# A nanobody against a bacterial DUF2442 domain-containing protein

Target sequence: MVRVRSVEIEPNFHLRLTFTNGETRCFDMRPYLDLPVFRRLRDPAFFALAHVEYGTVVWPGAIDIAPETLYERSMAVVRTETSHHA

Starting nanobody (VHH): QVQLVESGGGLVQAGGSLRLACIASGRIPSNTLMAWFRQAPGKEREFVAAIGWSKDTTYYGESVKGRFTISRDNAKNTVYLQMNRLKPEDTAVYFCAALNRGNEDDNPGARNDFWGQGTQVTVSS

This is the structural model for those sequences.
């Protein structure tokens, strides 16, 4: 079972995720913001409170998303962000 | 393993100011988001403000924007909330939280958030 190891916030309601299998992936939360459980995330300040709990992404107020959804519906990040940025 | 202790709460008249402090015991990982929440009796807990532990990025709840300022002092392992122009509606227990965003070395099964016990702020009209 693939789990989330870390999360970072990116523009336009995107999450940059690392997983236990070593992959880095980018997840677009926008398709989910119309669901009642996720409506609070439309506030960018509240969205930015994303953090990792028990192997997945959670927000305060018991708002979470399944790690399988995060993995299966994300896109792989094919380029590392290491040392060569000016 | 991180313990958070809030202080600085009390009774204040409307229009007044208070400064809350949240002192952490233990190391705070650099990717942590430090935050203040509040809860009034009979209401849901409300996000107030947040600041990155290693970045100066700040976030504010709409109801406090322009009145409250969050800051940190990493050398003292402390986060502050400066509350100005207080209103009776700001009356609540204020909680400090550490929301850890993880890193590649973290155990994904471990609990990564921590909460203080809270400090009472009462604003009289």
């Amino acid at each position: 079972m693939v789990r989330v190891r870390s999360v970072e916030i990116e523009p336009n309601f995107h999450l940059r995720l690392t997983f236990t299998n070593g992959e880095t992936r980018c997840f677009d939360m926008r398709p989910y913001l119309d669901l009642p459980v996720f409506r609070r995330l439309r506030d960018p300040a509240f969205f930015a409170l994303a953090h990792v709990e028990y192997g997945t992404v959670v927000w305060p107020g018991a708002i979470d998303i399944a790690p399988e959804t995060l993995y299966e519906r994300s896109m792989a990040v094919v380029r590392t962000e290491t040392s060569h940025h000016a | 393993q991180v313990q958070l202790v809030e202080s600085g709460g009390g009774l204040v008249q409307a229009g007044g100011s208070l400064r809350l402090a949240c002192i952490a015991s233990g190391r705070i990982p650099s990717n942590t988001l430090m935050a203040w929440f509040r809860q009034a009796p009979g209401k849901e807990r409300e996000f107030v403000a947040a600041i990155g532990w290693s970045k100066d990025t700040t976030y504010y709840g709409e109801s406090v924007k322009g009145r409250f300022t969050i800051s940190r002092d990493n050398a003292k392992n402390t986060v502050y909330l400066q509350m100005n122009r207080l209103k009776p509606e700001d009356t609540a227990v204020y909680f400090c939280a550490a929301l850890n965003r993880g890193n590649e070395d973290d155990n994904p099964g471990a609990r990564n958030d921590f909460w203080g016990q809270g400090t009472q702020v009462t604003v009289s009209s």

The site spans the target's strand residues R5 to I9 and H51 to E53, a helical patch (A45, F46, A48, L49), and loop residues including R3, T20, Y54, G55 and P60. The nanobody's L33, F37, F47 and Y59 cover the helical patch, while CDR3 runs along the strands and loops. Numbering is sequential along each chain, with no antibody scheme.

All structures and effects here come from computational prediction, and none has been confirmed by experiment. Each mutant is compared with the parent sequence, meaning the best design up to that point.

## CDR3 along the target's strands

L99G with N103G is predicted to weaken binding sharply. In the parent sequence, L99 rests against the target's H51, while N103 only grazes target R5 and S6. The mutant has no reliable docking position. Losing the leucine's surface and loosening the loop with glycines could both contribute.

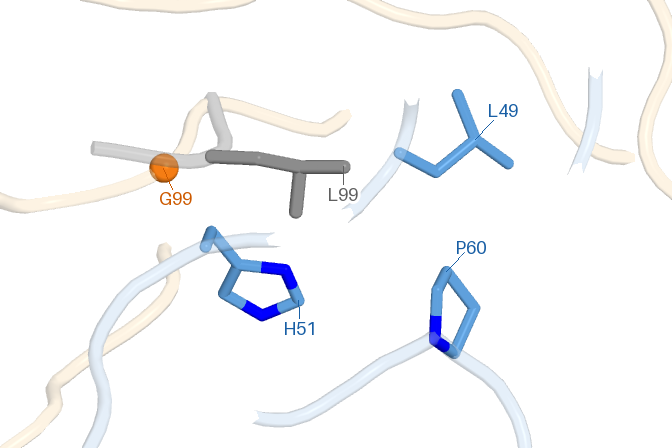
L99G overlaid on the parent's pose near target L49, H51 and P60, with the old side chain gray, the new one orange and target residues blue. In every panel, a dashed line is a polar contact in that particular model; only those that persist from model to model count as bonds in the text.

L99Q alone also brings a large predicted loss of binding. Glutamine has enough length to reach the target's H51, yet the complex no longer settles into a convincing arrangement. Together with the glycine result, this suggests that the position needs nonpolar bulk.

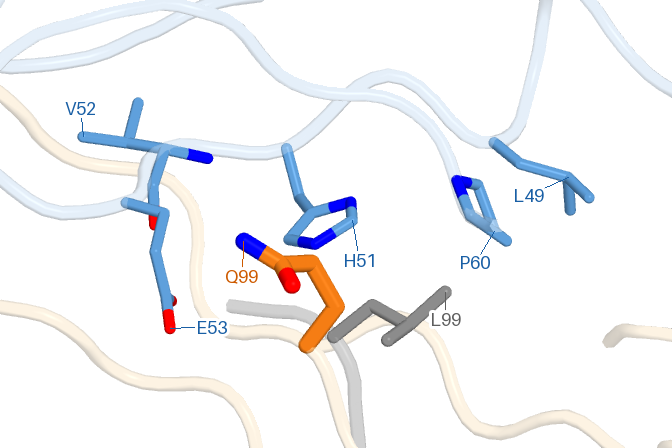
L99Q overlaid on the parent's pose, with target L49, H51, E53 and P60.

Combining G102N and N112Y is predicted to make binding much weaker. G102 lies lightly against target R5 and S6, and the backbone of N112 hydrogen bonds to target E53. Both replacements add bulk and might crowd the strands, but with no dependable pose, neither can be singled out.

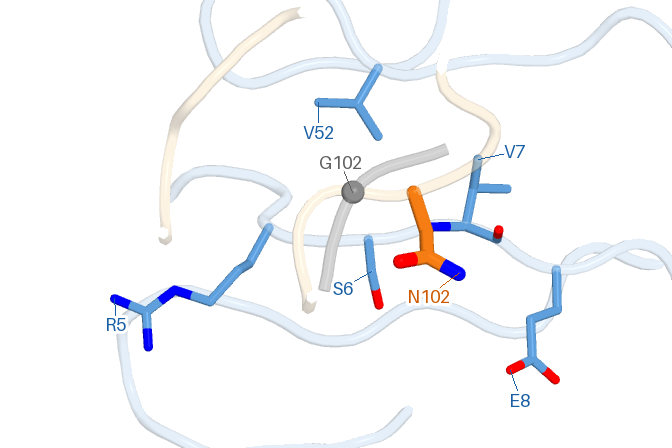
G102N overlaid on the parent's pose, beside target R5 to E8 and V52.

A110T is predicted to strengthen binding, and it joins the parent sequence. The alanine only brushes target Y54, and the threonine has no consistent target contact, although the nanobody's P108 now leans on target R3. A beta-branched residue may bias the loop's shape, but the direct contacts do not explain the gain.

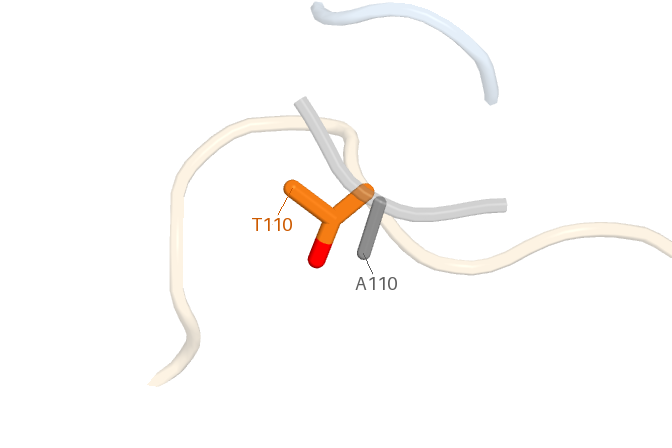
A110T, with no target residue near enough to be drawn.

For A50K with E104Q, predicted binding falls steeply. The nanobody's A50, in CDR2, just reaches target L49, and E104 lies against target T18. No trustworthy pose remains. A long, charged lysine could be awkward beside a leucine, though removing the glutamate's charge may matter too.

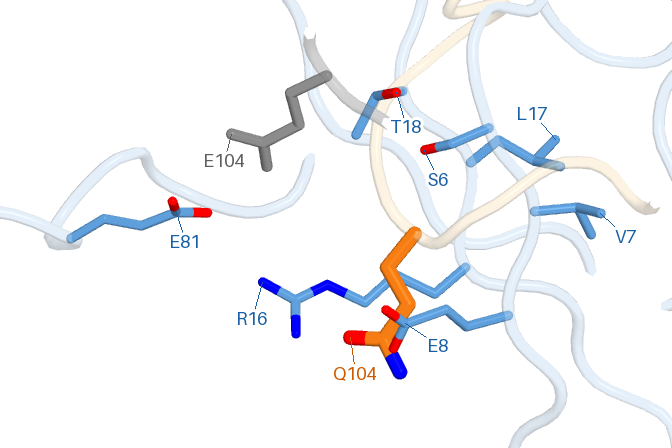
E104Q overlaid on the parent's pose, with target S6, E8, R16 and T18.

N112D is predicted to weaken binding greatly, leaving the docking uncertain. In the current parent sequence, N112 makes only glancing contact with target E53. Aspartate is nearly the same size as asparagine, so charge is the likely problem: it adds an acid near E53, where the nanobody already has D113.

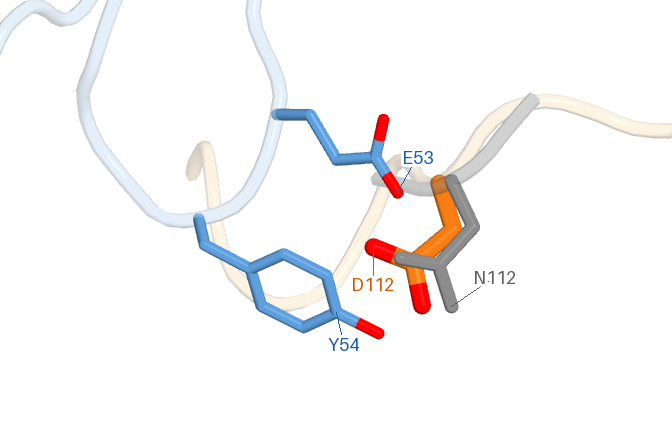
N112D beside target E53 and Y54.

The pair R101F and N112V carries a heavy predicted penalty in binding. R101 pairs its backbone with target V7, lies against V7 and H51, and hydrogen bonds to the backbone of target A48 and A50. Phenylalanine cannot supply those side-chain hydrogen bonds. That may explain the absence of a credible pose, but valine also removes the polar group near target E53.

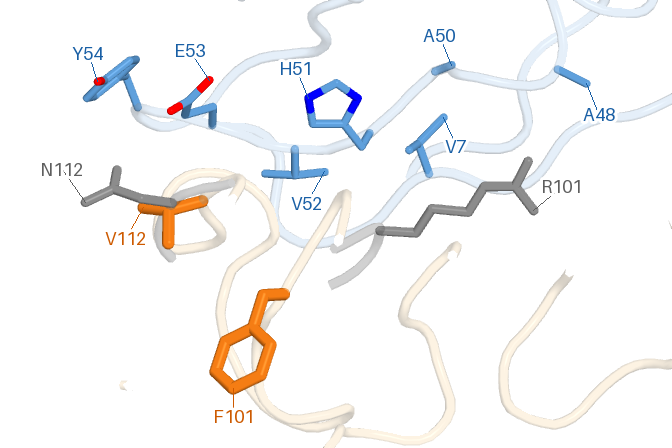
R101F and N112V overlaid on the parent's pose, with target V7, A48 and A50 to Y54.

With R101Y and G102L, binding is again predicted to be far weaker, and the nanobody cannot be placed reliably. A tyrosine hydroxyl is probably a poor substitute for arginine's several donors at the target's A48 and A50 backbone. Leucine also adds bulk where G102 skims target R5 and S6, so the cause is unresolved.

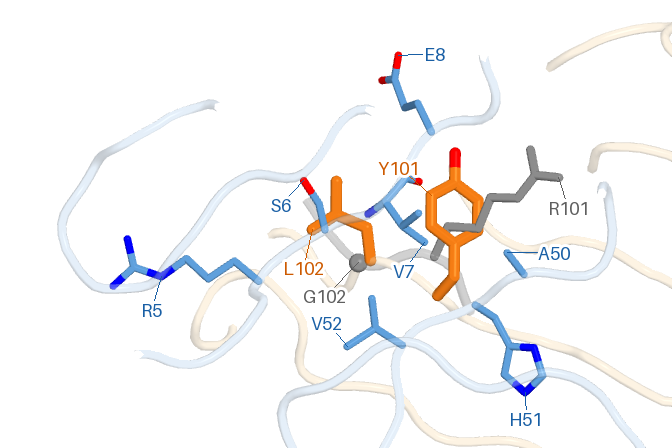
R101Y and G102L overlaid on the parent's pose, with target R5 to E8 and A50 to V52.

## The helical patch and the loops around R3 and Y54

Y59E together with G109N is predicted to weaken binding severely. The nanobody's Y59 covers target A45 and A48, while G109 is at the fringe of target Y54 and G55. The mutant yields no dependable pose. Swapping an aromatic ring for a carboxylate seems ill-suited to two alanines, although the pair does not isolate that effect.

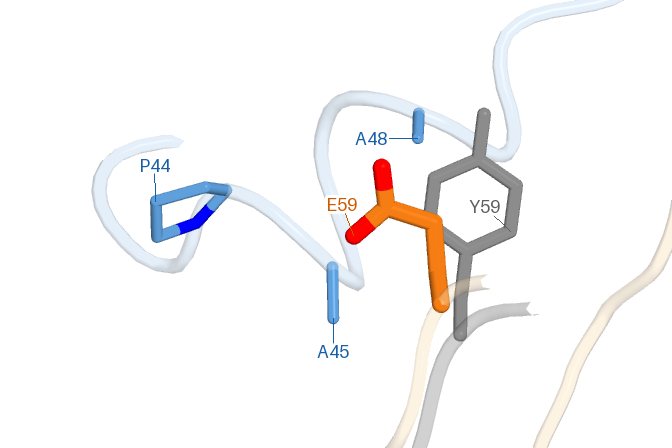
Y59E beside target P44, A45 and A48.

P108V with G109D is predicted to strengthen binding, and both mutations are carried forward. Valine keeps the proline's contacts with target R3 and T20, adds R5, and makes a backbone hydrogen bond with target G55. Where glycine had little contact, D109 forms a salt bridge with target R3. The nanobody's T110 also gains a backbone pairing with target Y54. Charge complementarity and a better-seated backbone are both plausible contributors.

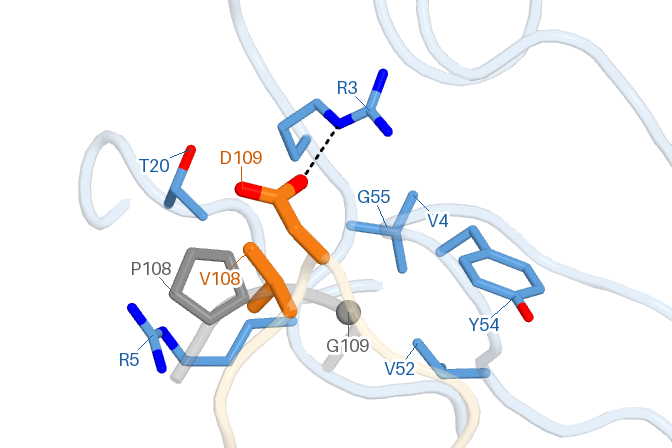
P108V and G109D among target R3, R5, T20, Y54 and G55.

## CDR3 around V7, H51 and E53

On its own, R101V is predicted to weaken binding drastically, and no convincing pose survives. Valine could in principle keep the backbone pairing with target V7, but it can neither reach nor hydrogen bond to the backbone of target A48 and A50. This single mutation points to the arginine side chain as an anchor, consistent with the aromatic replacements.

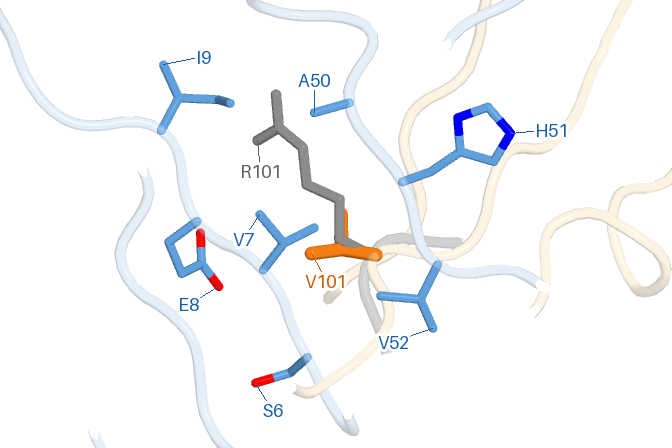
R101V overlaid on the parent's pose, with target V7, I9, A50 and H51.

Predicted binding drops a long way with D113F. The aspartate sits against target E53, an unfavorable meeting of like charges, yet the phenylalanine mutant has no well-defined placement. Removing the charge is apparently insufficient when the replacement is a large ring that offers E53 no hydrogen bond.

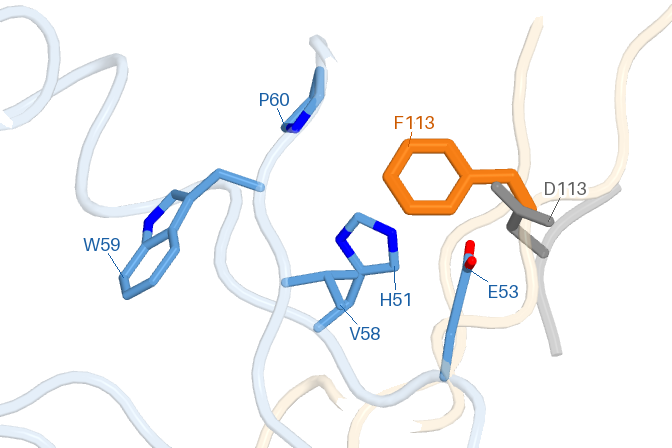
D113F overlaid on the parent's pose, with target H51, E53, V58 and P60.

D106R plus D113S is predicted to strengthen binding, giving a new parent sequence. Position 106 hardly meets target R5 as either residue. S113, however, replaces the like-charge contact with hydrogen bonds to target E53 from both backbone and side chain. The N103 backbone also gains a bond to target R5, and N112 settles against E53, while R101 loses its contact with target H51 and V108 with R5. The contacts suggest serine as the main contributor, though neither mutation is tested alone.

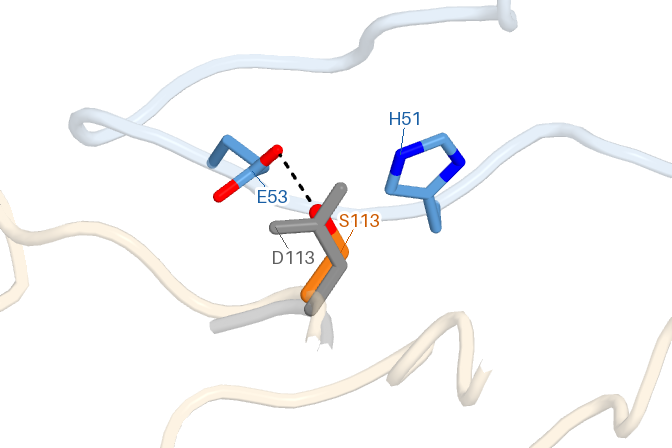
D113S next to target H51 and E53.

T110L is predicted to weaken binding substantially. T110 pairs with target Y54 through its backbone, which leucine could also do, but the mutant has no reliable pose. Since alanine is tolerated here and threonine preferred, leucine may be too large or may favor a different loop shape.

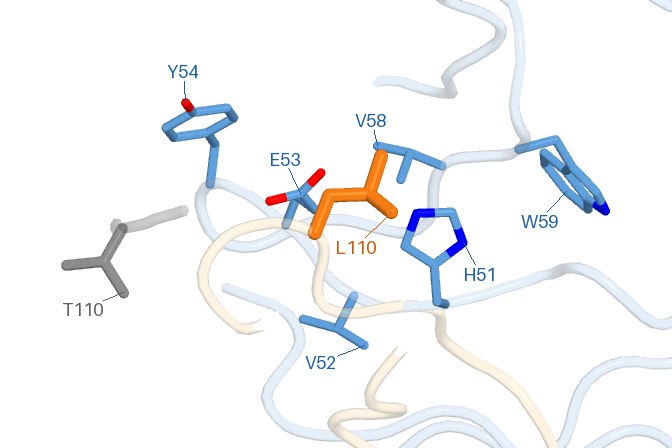
T110L overlaid on the parent's pose, with target V52, E53, Y54 and V58.

S113N causes a large predicted loss of binding. Asparagine still hydrogen bonds to target E53, and it adds both a hydrogen bond and packing with target H51. However, the backbone bond from 113 to E53 disappears, N112 loses its hold on E53, and the D105 backbone lets go of target R5. The longer side chain seems to make local contacts at the expense of the loop's overall fit.

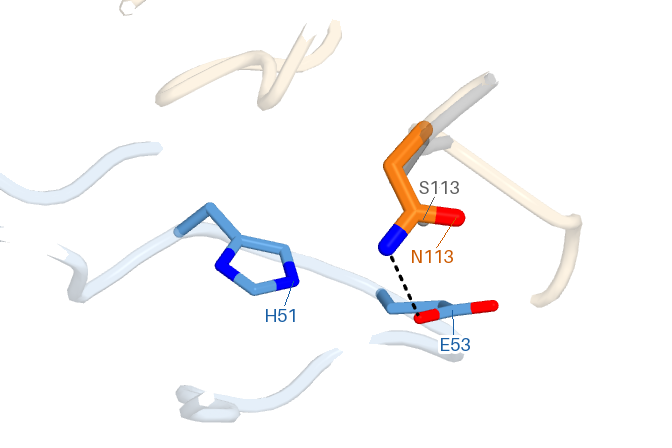
S113N next to target H51 and E53.

## Along CDR3 and out to CDR2

R111K leaves predicted binding essentially unchanged, so the parent sequence keeps arginine. Lysine lies against target Y54 just as arginine does, and V108 regains contact with target R5. Either long, basic side chain appears adequate beside this ring.

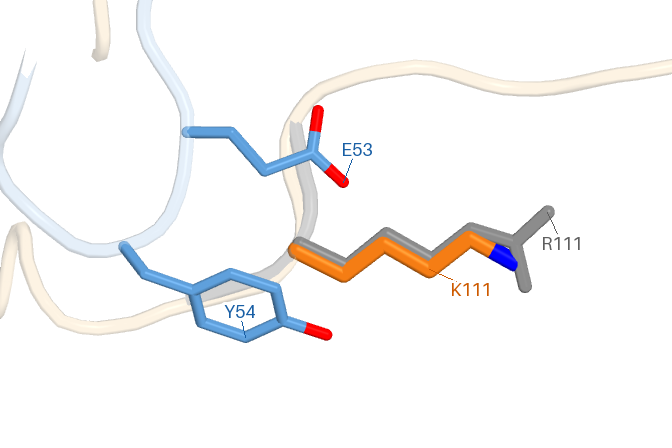
R111K beside target E53 and Y54.

Y59H combined with R101F is predicted to weaken binding considerably, with no credible docking. Histidine offers target A45 and A48 a smaller, more polar ring, and phenylalanine gives up the arginine's bonds to the backbone of target A48 and A50. Given R101V, losing arginine could be sufficient, so this says little about histidine at 59.

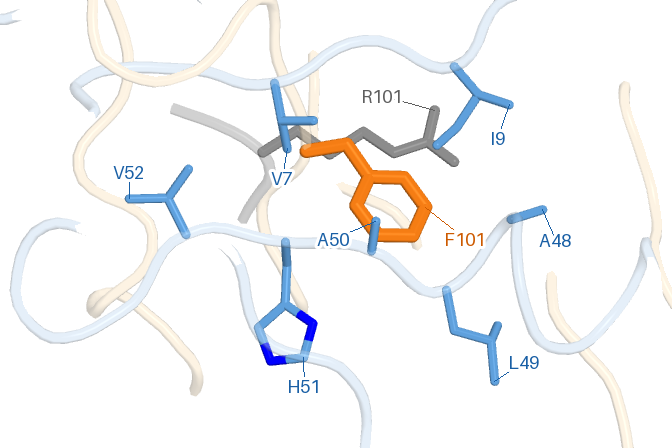
R101F overlaid on the parent's pose, with target V7, I9 and A48 to V52.

N100L with D105V is predicted to weaken binding, though less severely. L100 preserves the asparagine's backbone pairing with target V52, but V105 loses the aspartate's backbone bond to target R5. N103 also loses a bond to R5 and N112 its packing on target E53, while R101 regains target H51. A looser grip around R5 may be responsible, although either mutation could cause it.

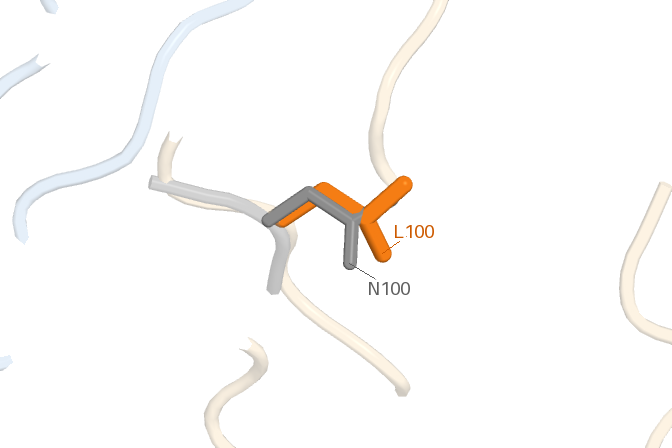
N100L, with no target residue near enough to be drawn.

## The whole interface

The best design carries D106R, P108V, G109D, A110T and D113S. It is predicted to bind far more strongly than the starting nanobody, with a confidently modelled interface.

Final sequence: QVQLVESGGGLVQAGGSLRLACIASGRIPSNTLMAWFRQAPGKEREFVAAIGWSKDTTYYGESVKGRFTISRDNAKNTVYLQMNRLKPEDTAVYFCAALNRGNEDRNVDTRNSFWGQGTQVTVSS

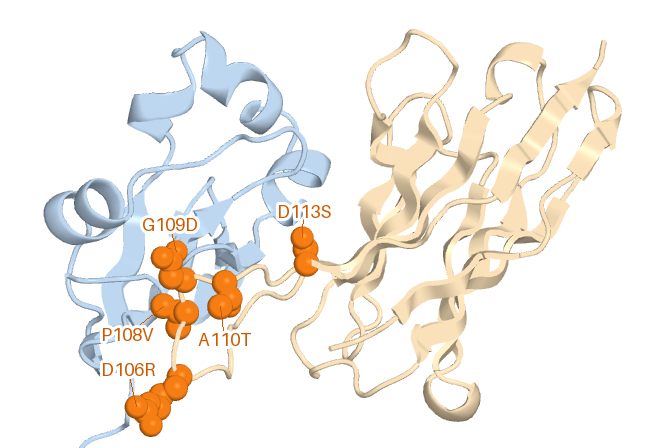
The final complex, with the target pale blue, the nanobody pale orange and side chains that differ from the start as orange spheres.

The predictions favor a CDR3 whose backbone pairs with the target at R5, V7, V52, Y54 and G55. Within that loop, they favor nonpolar leucine at 99 against target H51, and arginine at 101 to reach the backbone of target A48 and A50. Near target E53, neutral polar residues fare best: asparagine at 112 and a small serine at 113. Threonine is preferred at 110, and either arginine or lysine suits 111 against target Y54. Valine at 108 and aspartate at 109 are favored as a pair, providing packing and an opposite charge for target R3.

Outside CDR3, the modelled interface keeps L33, F37 and F47 on target L49, and Y59 on target A45 and A48. Hydrophobic and aromatic side chains suit this patch, although none of these positions is tested alone.

The predictions argue against replacing L99 or R101, placing acids near target E53, or going larger than threonine at 110 or serine at 113. They also give reason for caution with mutations that loosen the loop's backbone hydrogen bonds, even when the new side chain gains contacts of its own.